Biochemist: Our target is a lipoprotein, or possibly one domain of it, and the binder is an antibody Fv.

The target sequence: MKKSIIFISLFSLLGCSASSLQKGAPIYSGHSTKNAAQLNKCLSPKWQNLHPQATSIETESGYRISAADDLFGMLSMALIQENANGGSDVTVYAASKGIGDPWGSAARSCI

The starting binder: VH: QITLKESGPTLVKPTQTLTLTCTFSGFSLTYRLAQDSWIRQPPGKALEWLASITWEDDEFYNPSLKSRLTVTKDTSKNQVVLTMTNMDPVDTATYYCARDFLSIFDYWGQGTLVTVSS VL: DIQMTQSPSSLSTSVGDRVTITCRASQDIEDDLAWYQQKPGKAPKLLIYDANKRFSGVASRFSGSGSGTDFTFTISSLQPEDVATYFCQQYYSRPPTFGQGTKLEIK

The two are predicted to dock like this:
């Protein structure tokens, strides 16, 4: 059987954009008594109202909500993680946070 | 395909109220990051942002002009209306409507020149 | 308001030359900076956003760099169709504000 050649170069372009967001300082960090699923249930719809292409993906320790645009690329990302001491934490990164910081304000409204 | 077009008078007398309409298609004001913005450019001078409006009726105005500006929308017609009171010859400019995405103006109308003169 | 100052105010150079235009913000604006091209009689067109990202459909000869207060826009090899006025714009805080423009001509 022919071995699969890994297409690292395609994903490295997308990974570089996501990587670049996480290298910067978060624009918002918060803790909630809600668990990760509850926090995601609050935040994911609010980000979809900001930008309809926003999507939430379950991770091993919580959720990742990403907003990307066909013309502007990756705009922002929220990481929701279960906290070992109870509740969950949200961290928001943005390439283009916009005036008034709508991404962070939505997250703040959910904690 | 995103398009915007300005319409309204091209000649206004001092003290009159200017009303401009932006008719847009190919995008919706149904989400907050996509806004309609008004920007003007006096002949040979820098662009000046005037106002923006979102689907949820959040209105933002240039503080230096706020007392003279009103922005409203009619989503059933895909229109945004700018009203500017007490026009003066210094307000002579090309007026643009533009899509405001995260305060970046990615699509612009052709512009309409408004001359304020006796 | 954040003031945006461009240099030079005008520039005349030859086809194929490298063109550099600078923009300085009156305060730290991180990378919240866009560059626009405005051809005579036309509306501006977005070229660069977030200081260094090309907008969809923009030719690769256009680029941007910088952060904080000092920003640079570059045309790597000037083409005849690049005759225009170029503006920077900050979107760090309201009101968003524009540079006064750089008029680019070909000798």
């Amino acid at each position: 059987m022919k071995k699969s050649i890994i297409f690292i170069s395609l994903f490295s372009l997308l990974g570089c954009s996501a990587s670049s967001l996480q290298k910067g300082a978060p624009i918002y960090s918060g803790h909630s008594t809600k668990n990760a699923a509850q926090l995601n249930k609050c935040l994911s719809p609010k980000w979809q109202n900001l930008h309809p292409q926003a999507t939430s993906i379950e991770t091993e320790s919580g959720y990742r909500i990403s907003a990307a645009d066909d013309l502007f690329g990756m705009l922002s990302m929220a990481l929701i993680q279960e906290n070992a001491n109870g509740g969950s934490d949200v961290t928001v990164y943005a390439a283009s946070k916009g005036i008034g910081d709508p991404w962070g304000s939505a997250a703040r409204s959910c904690i | 395909q995103i398009t915007l077009k300005e319409s309204g008078p091209t000649l206004v007398k001092p003290t009159q109220t200017l009303t401009l309409t932006c008719t847009f298609s190919g995008f919706s004001l149904t989400y907050r990051l996509a806004q309609d913005s008004w920007i003007r450019q006096p002949p040979g001078k820098a662009l000046e942002w005037l106002a923006s409006i979102t689907w949820e009726d959040d209105e933002f105005y240039n503080p230096s002009l706020k007392s003279r500006l009103t922005v409203t929308k009619d989503t059933s017609k895909n229109q945004v209306v700018l009203t500017m009171t007490n026009m003066d010859p210094v307000d002579t400019a090309t007026y643009y409507c533009a899509r405001d995405f995260l305060s970046i103006f990615d699509y612009w109308g052709q512009g309409t020149l408004v001359t304020v003169s006796s | 308001d954040i003031q945006m100052t461009q240099s030079p105010s005008s520039l005349s150079t030859s086809v194929g030359d490298r063109v550099t235009i600078t923009c300085r913000a009156s305060q730290d604006i991180e990378d919240d900076l866009a560059w626009y091209q405005q051809k005579p009689g036309k509306a501006p067109k977005l070229l660069i956003y977030d200081a260094n990202k090309r907008f969809s459909g923009v030719a690769s000869r256009f680029s941007g760099s910088g952060s904080g207060t000092d920003f640079t826009f570059t045309i790597s090899s000037l083409q005849p169709e690049d005759v225009a006025t170029y503006f920077c714009q900050q979107y760090y805080s309201r009101p968003p504000t524009f540079g006064q423009g750089t008029k680019l001509e070909i000798k």

Residues are numbered sequentially along each chain, not by an antibody scheme. What does the site look like?

Structural biologist: It is largely hydrophobic and built mainly from loops and helices. On the target, it includes L50 to P52, a patch around L71, F72 and L75, and the stretch from S96 to W103. All the structures and binding effects we discuss are computed, and none is measured.

Biochemist: The first design combines VH L102S, VL Y91R and VL R94L. The leucine rests against target L75, S96 and G98, while the tyrosine grazes target I99 and the arginine lies against it. How would these mutations change the interaction?

Structural biologist: They are predicted to weaken it, so the starting design remains the incumbent, our best so far. The variant has no reliable binding pose. Trading a leucine and an aromatic ring for polar and charged groups may suit this surface poorly, but no single mutation can be blamed.

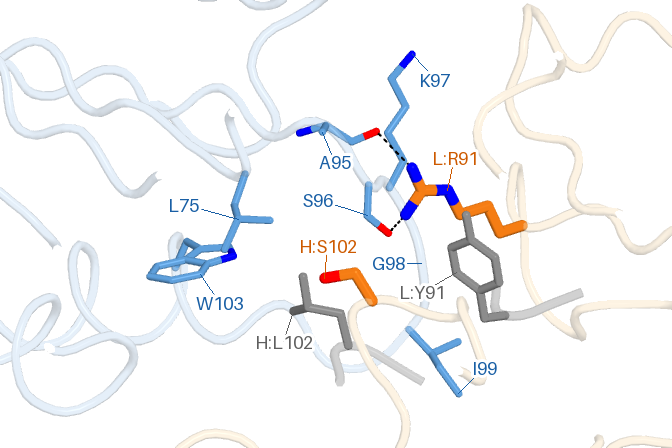
VH L102S and VL Y91R near target L75, S96, G98 and I99, with old side chains gray, new ones orange and target residues blue. Throughout, dashed lines are the polar contacts of just the one model drawn; the text follows the consensus of the predictions, so the two can differ.

Biochemist: VL E30 just brushes target K97. Is the VL E30Y variant going to bind worse?

Structural biologist: Yes, worse, according to the prediction, and its placement is uncertain. Tyrosine removes a negative charge near a lysine, which could cost an attraction that needs no close contact.

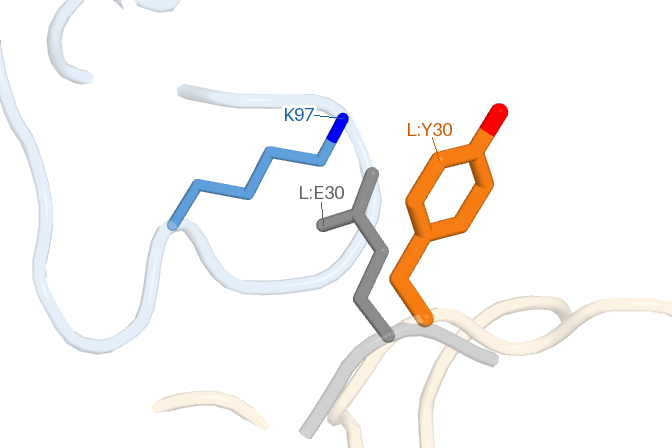
VL E30Y beside target K97.

Biochemist: VH E56 makes only glancing contact with target N49. Is binding lower or higher after VH E56Y?

Structural biologist: Predicted binding is lower, so the glutamate stays. No dependable pose emerges, and the faint original contact doesn't explain the loss.

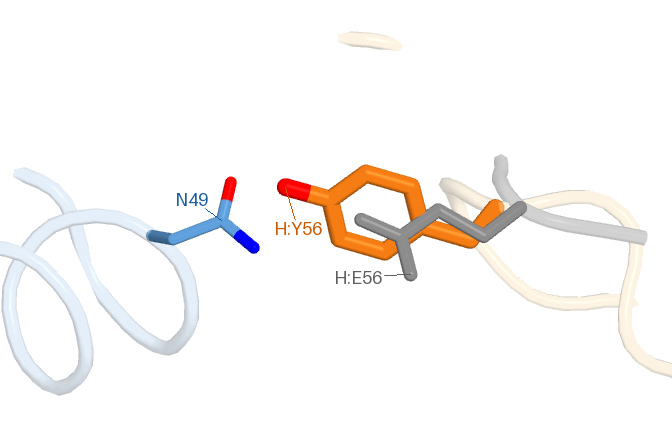
VH E56Y near target N49, with the variant laid onto the earlier design's pose.

Biochemist: VL Y49, a framework residue, lies against target F72 and hydrogen-bonds to its backbone. Tell me what VL Y49M does to affinity.

Structural biologist: It lowers the predicted affinity and leaves the binding geometry unresolved. Methionine is hydrophobic, but it has neither the ring nor the hydroxyl that tyrosine appears to use here.

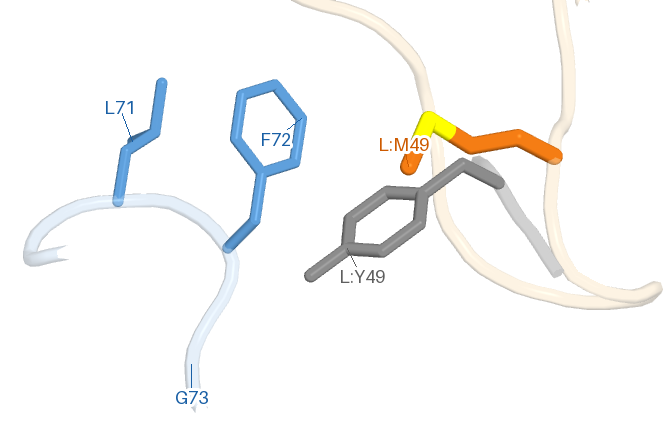
VL Y49M beside target L71, F72 and G73.

Biochemist: If that same tyrosine against target F72 became leucine, VL Y49L, would binding suffer?

Structural biologist: Yes, binding is expected to suffer, again without a trustworthy pose. Together, these replacements suggest that hydrophobicity alone is insufficient, though they don't separate the ring's contribution from the hydrogen bond's. The tyrosine is kept.

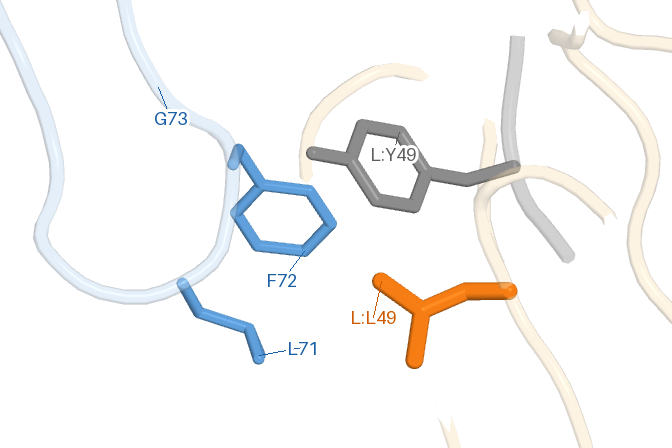
VL Y49L beside target L71, F72 and G73.

Biochemist: VH L33 nestles among target L50, P102 and W103, and its backbone hydrogen-bonds to that of L50. True or false: VH L33N would boost affinity.

Structural biologist: False; predicted affinity goes down, and the starting design is still the incumbent. The variant can't be placed with confidence. Asparagine could in principle keep the backbone bond, so the likelier problem is a polar amide in a hydrophobic cluster.

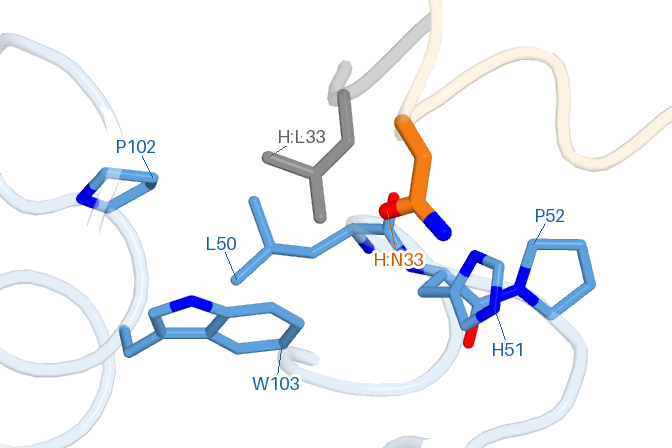
VH L33N among target L50, P102 and W103, with the variant laid onto the earlier design's pose.

Biochemist: Next come VH Y31G, VL Y92F and VL S93E together. The VH tyrosine leans on target L50 and P52, and both VL residues skim target I99. How would this change the interaction?

Structural biologist: It is predicted to strengthen it, and this design becomes the incumbent. VH G31 only grazes target N49, L50 and P52, and the new VL residues still skim I99. Elsewhere, VH R32 gains a backbone hydrogen bond with target L50, and VL E30 forms a salt bridge with target K97. Glycine may let the VH loop settle differently, but the mutations' effects can't be separated.

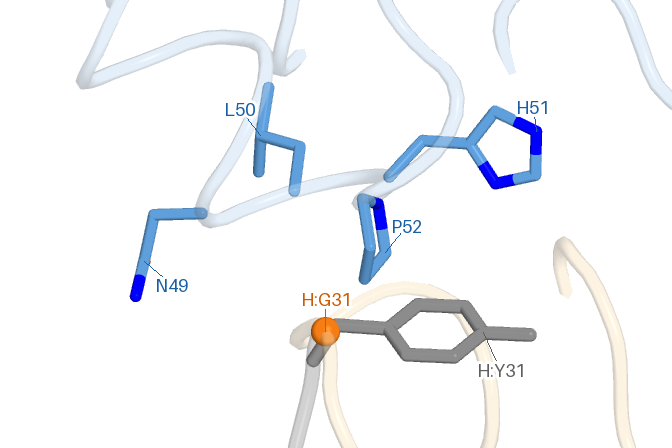
VH Y31G beside target N49, L50, H51 and P52.

Biochemist: VH S103 sits against target I99. Is the VH S103W variant going to bind worse?

Structural biologist: No, it is predicted to bind better, and the mutation is carried forward. The partner is still target I99, but tryptophan's broad ring probably buries more of that hydrophobic side chain than serine can.

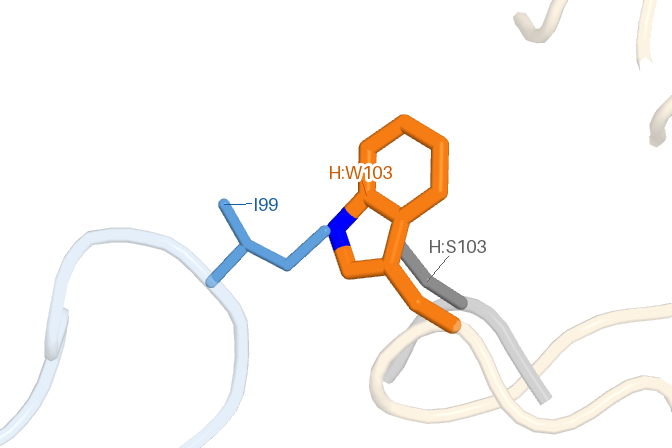
VH S103W beside target I99.

Biochemist: VL Y91 scarcely reaches target I99. Is binding lower or higher after VL Y91G?

Structural biologist: Far lower in the prediction, so the incumbent stands. The glycine brushes target G98 and I99, and VL D50 gains packing against target S96, but VL L46 loses contact with target F72. Removing the ring may shift the surrounding interface, though these contacts hardly explain so large a drop.

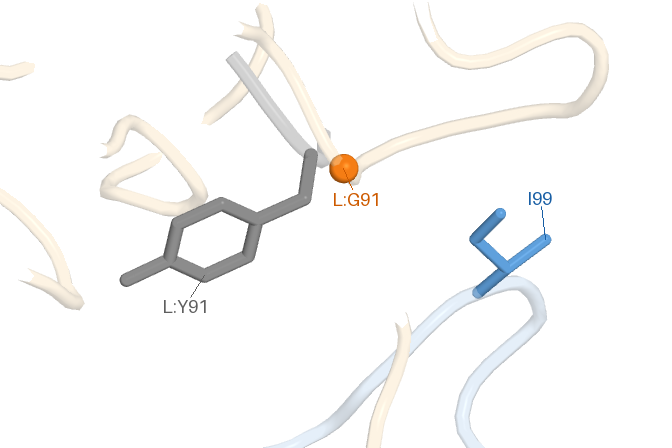
VL Y91G beside target I99.

Biochemist: VH D106 lies against target F72. Tell me what VH D106M does to affinity.

Structural biologist: It lowers the computed affinity sharply. Methionine still meets target F72, but VL L46 no longer does. The aspartate may help shape the base of its loop, where VH and VL meet around that ring, and a greasier side chain need not do the same job.

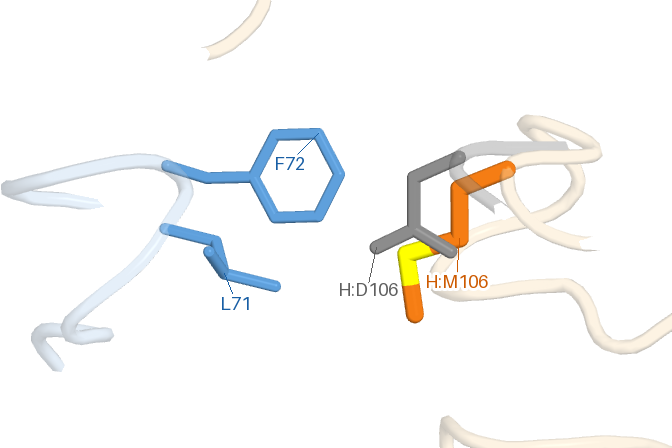
VH D106M beside target L71 and F72.

Biochemist: In the incumbent, VH L102 rests on target L75. If VH L102D were made, would binding suffer?

Structural biologist: Yes, predicted binding would suffer badly, so the leucine stays. No convincing pose remains. Burying a carboxylate against a hydrophobic surface is probably costly, and a need for a nonpolar residue would also fit the earlier combination that put serine here.

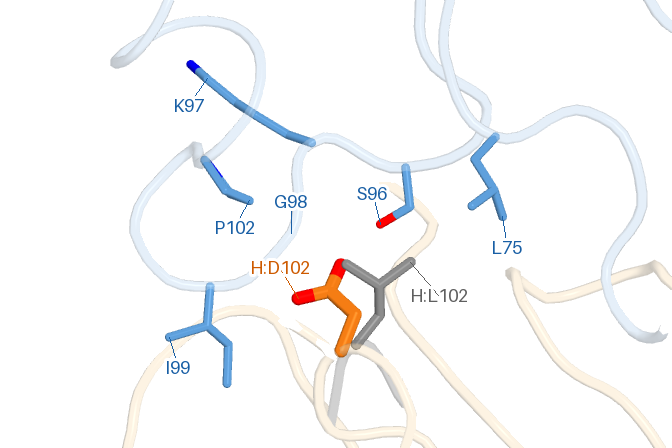
VH L102D near target L75, G98, I99 and P102.

Biochemist: VL K53 lightly touches target A95. True or false: VL K53I would boost affinity.

Structural biologist: False; modelled affinity goes down, and the lysine is kept. Isoleucine makes no consistent contact with the target. A polar side chain may suit this edge better, but the contacts say little about why.

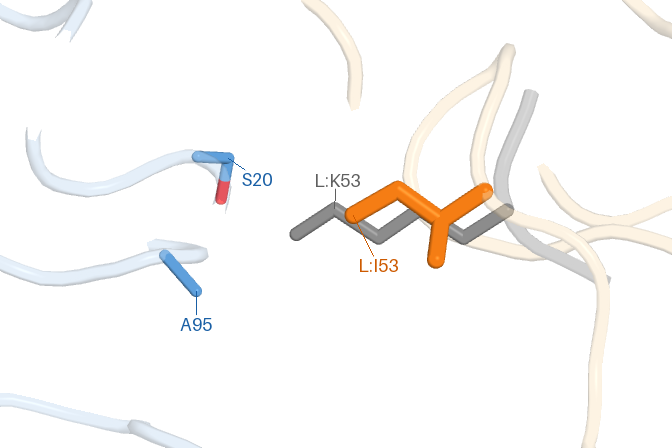
VL K53I with target S20 and A95.

Biochemist: VL R94 lies along target I99. How would VL R94L, this time alone, change the interaction?

Structural biologist: It would strengthen the predicted interaction, giving a new incumbent. Leucine keeps the contact with target I99, probably offering a better hydrophobic match without a charge to accommodate. That hints that the first design's trouble lies in its other mutations, although the surrounding sequence differs.

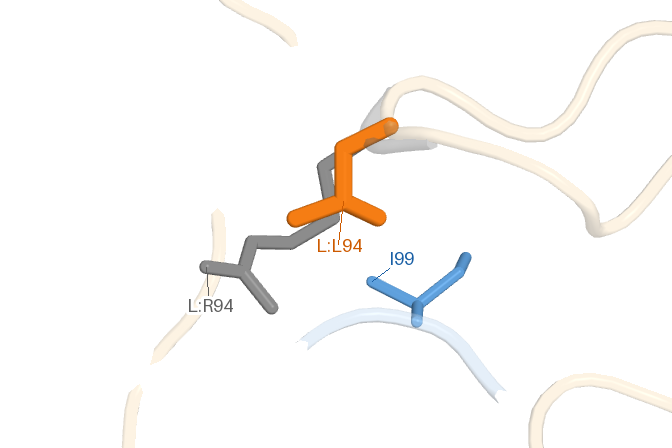
VL R94L beside target I99.

Biochemist: VH R32 now makes backbone-to-backbone hydrogen bonds with target N49 and L50. It also hydrogen-bonds separately to N49 and presses against L50. Is the VH R32G variant going to bind worse?

Structural biologist: Yes, it is expected to bind worse, so the arginine remains. Glycine preserves the backbone pairing but loses the other bond to target N49 and the packing on L50, which suggests that the side chain contributes too.

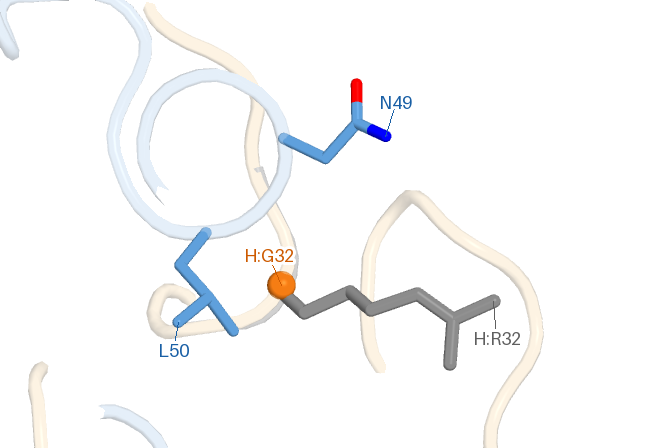
VH R32G beside target N49 and L50.

Biochemist: Now take VH T54N, VL D31N and VL Y91G together. VH T54 has no stable target contact, VL D31 grazes target A95, and VL Y91 grazes target I99. Is binding lower or higher?

Structural biologist: Predicted binding is higher, and all three are carried forward. VH N54 still has no lasting contact. VL N31 hydrogen-bonds to the backbone of target A95 and rests against S96, while VL G91 forms a backbone-to-backbone hydrogen bond with target I99. VH R32 also gains packing against target N49, and VH L102 against target G98 and P102.

VL Y91G alone is strongly disfavored in an earlier incumbent, so its effect appears to depend on context. Perhaps losing the ring allows a closer backbone approach only alongside residues such as VL N31 or VL L94, but no design isolates that.

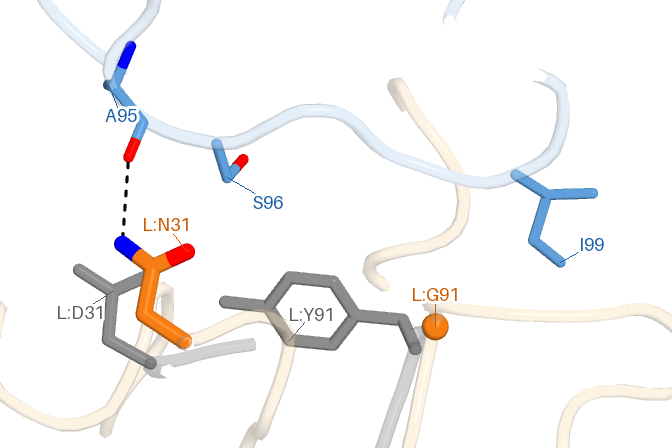
VL D31N and VL Y91G beside target A95, S96 and I99.

Biochemist: In this incumbent, VH E56 still only brushes target N49. Tell me what VH E56Y does to affinity here.

Structural biologist: It leaves predicted affinity about unchanged, so the incumbent stands. The tyrosine lies against target N49 and hydrogen-bonds to it, while VH R32 gives up its own packing and a hydrogen bond there. That looks like an exchange of partners with no net gain. In neither setting does this tyrosine come out ahead.

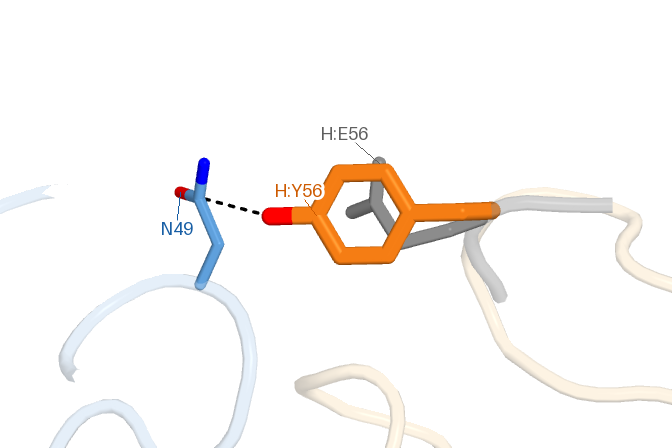
VH E56Y beside target N49.

Biochemist: Which design is best overall?

Structural biologist: The one carrying VH Y31G, T54N and S103W with VL D31N, Y91G, Y92F, S93E and R94L. It is predicted to bind far better than the start, and its interface is modelled with confidence.

Its sequence: VH: QITLKESGPTLVKPTQTLTLTCTFSGFSLTGRLAQDSWIRQPPGKALEWLASINWEDDEFYNPSLKSRLTVTKDTSKNQVVLTMTNMDPVDTATYYCARDFLWIFDYWGQGTLVTVSS VL: DIQMTQSPSSLSTSVGDRVTITCRASQDIENDLAWYQQKPGKAPKLLIYDANKRFSGVASRFSGSGSGTDFTFTISSLQPEDVATYFCQQGFELPPTFGQGTKLEIK

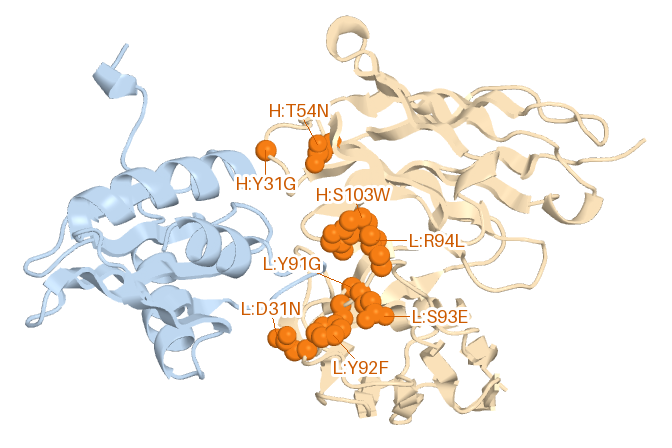
The whole final complex, with the target pale blue, the binder pale orange and side chains that differ from the start as orange spheres.

Biochemist: So what does this target want from a binder?

Structural biologist: The predictions favor nonpolar cover for its hydrophobic patches: VH W103 and VL L94 on target I99, VH L33 among target L50, P102 and W103, and VH L102 against target G98 and P102. Around target F72, they favor keeping VL Y49, with its ring and hydroxyl, and VH D106. VH F101, VH I104 and VL F55 also line that patch, though no mutation tests them.

Polar partners complete the modelled interface. VH R32 engages target N49 and L50, the acidic VL E30 pairs with target K97, and VL N31, D32, D50 and G91 hydrogen-bond along the target's loop from A95 to I99. The glycines at VH 31 and VL 91, like VL N31, have support only as parts of combinations.

The predictions argue against polar replacements for VH L33 or L102, against stripping the side chain from VH R32, and against removing the VL Y91 ring in isolation. They also disfavor adding hydrophobicity indiscriminately, since VL E30, VL K53 and VH D106 all fare better than their greasier replacements.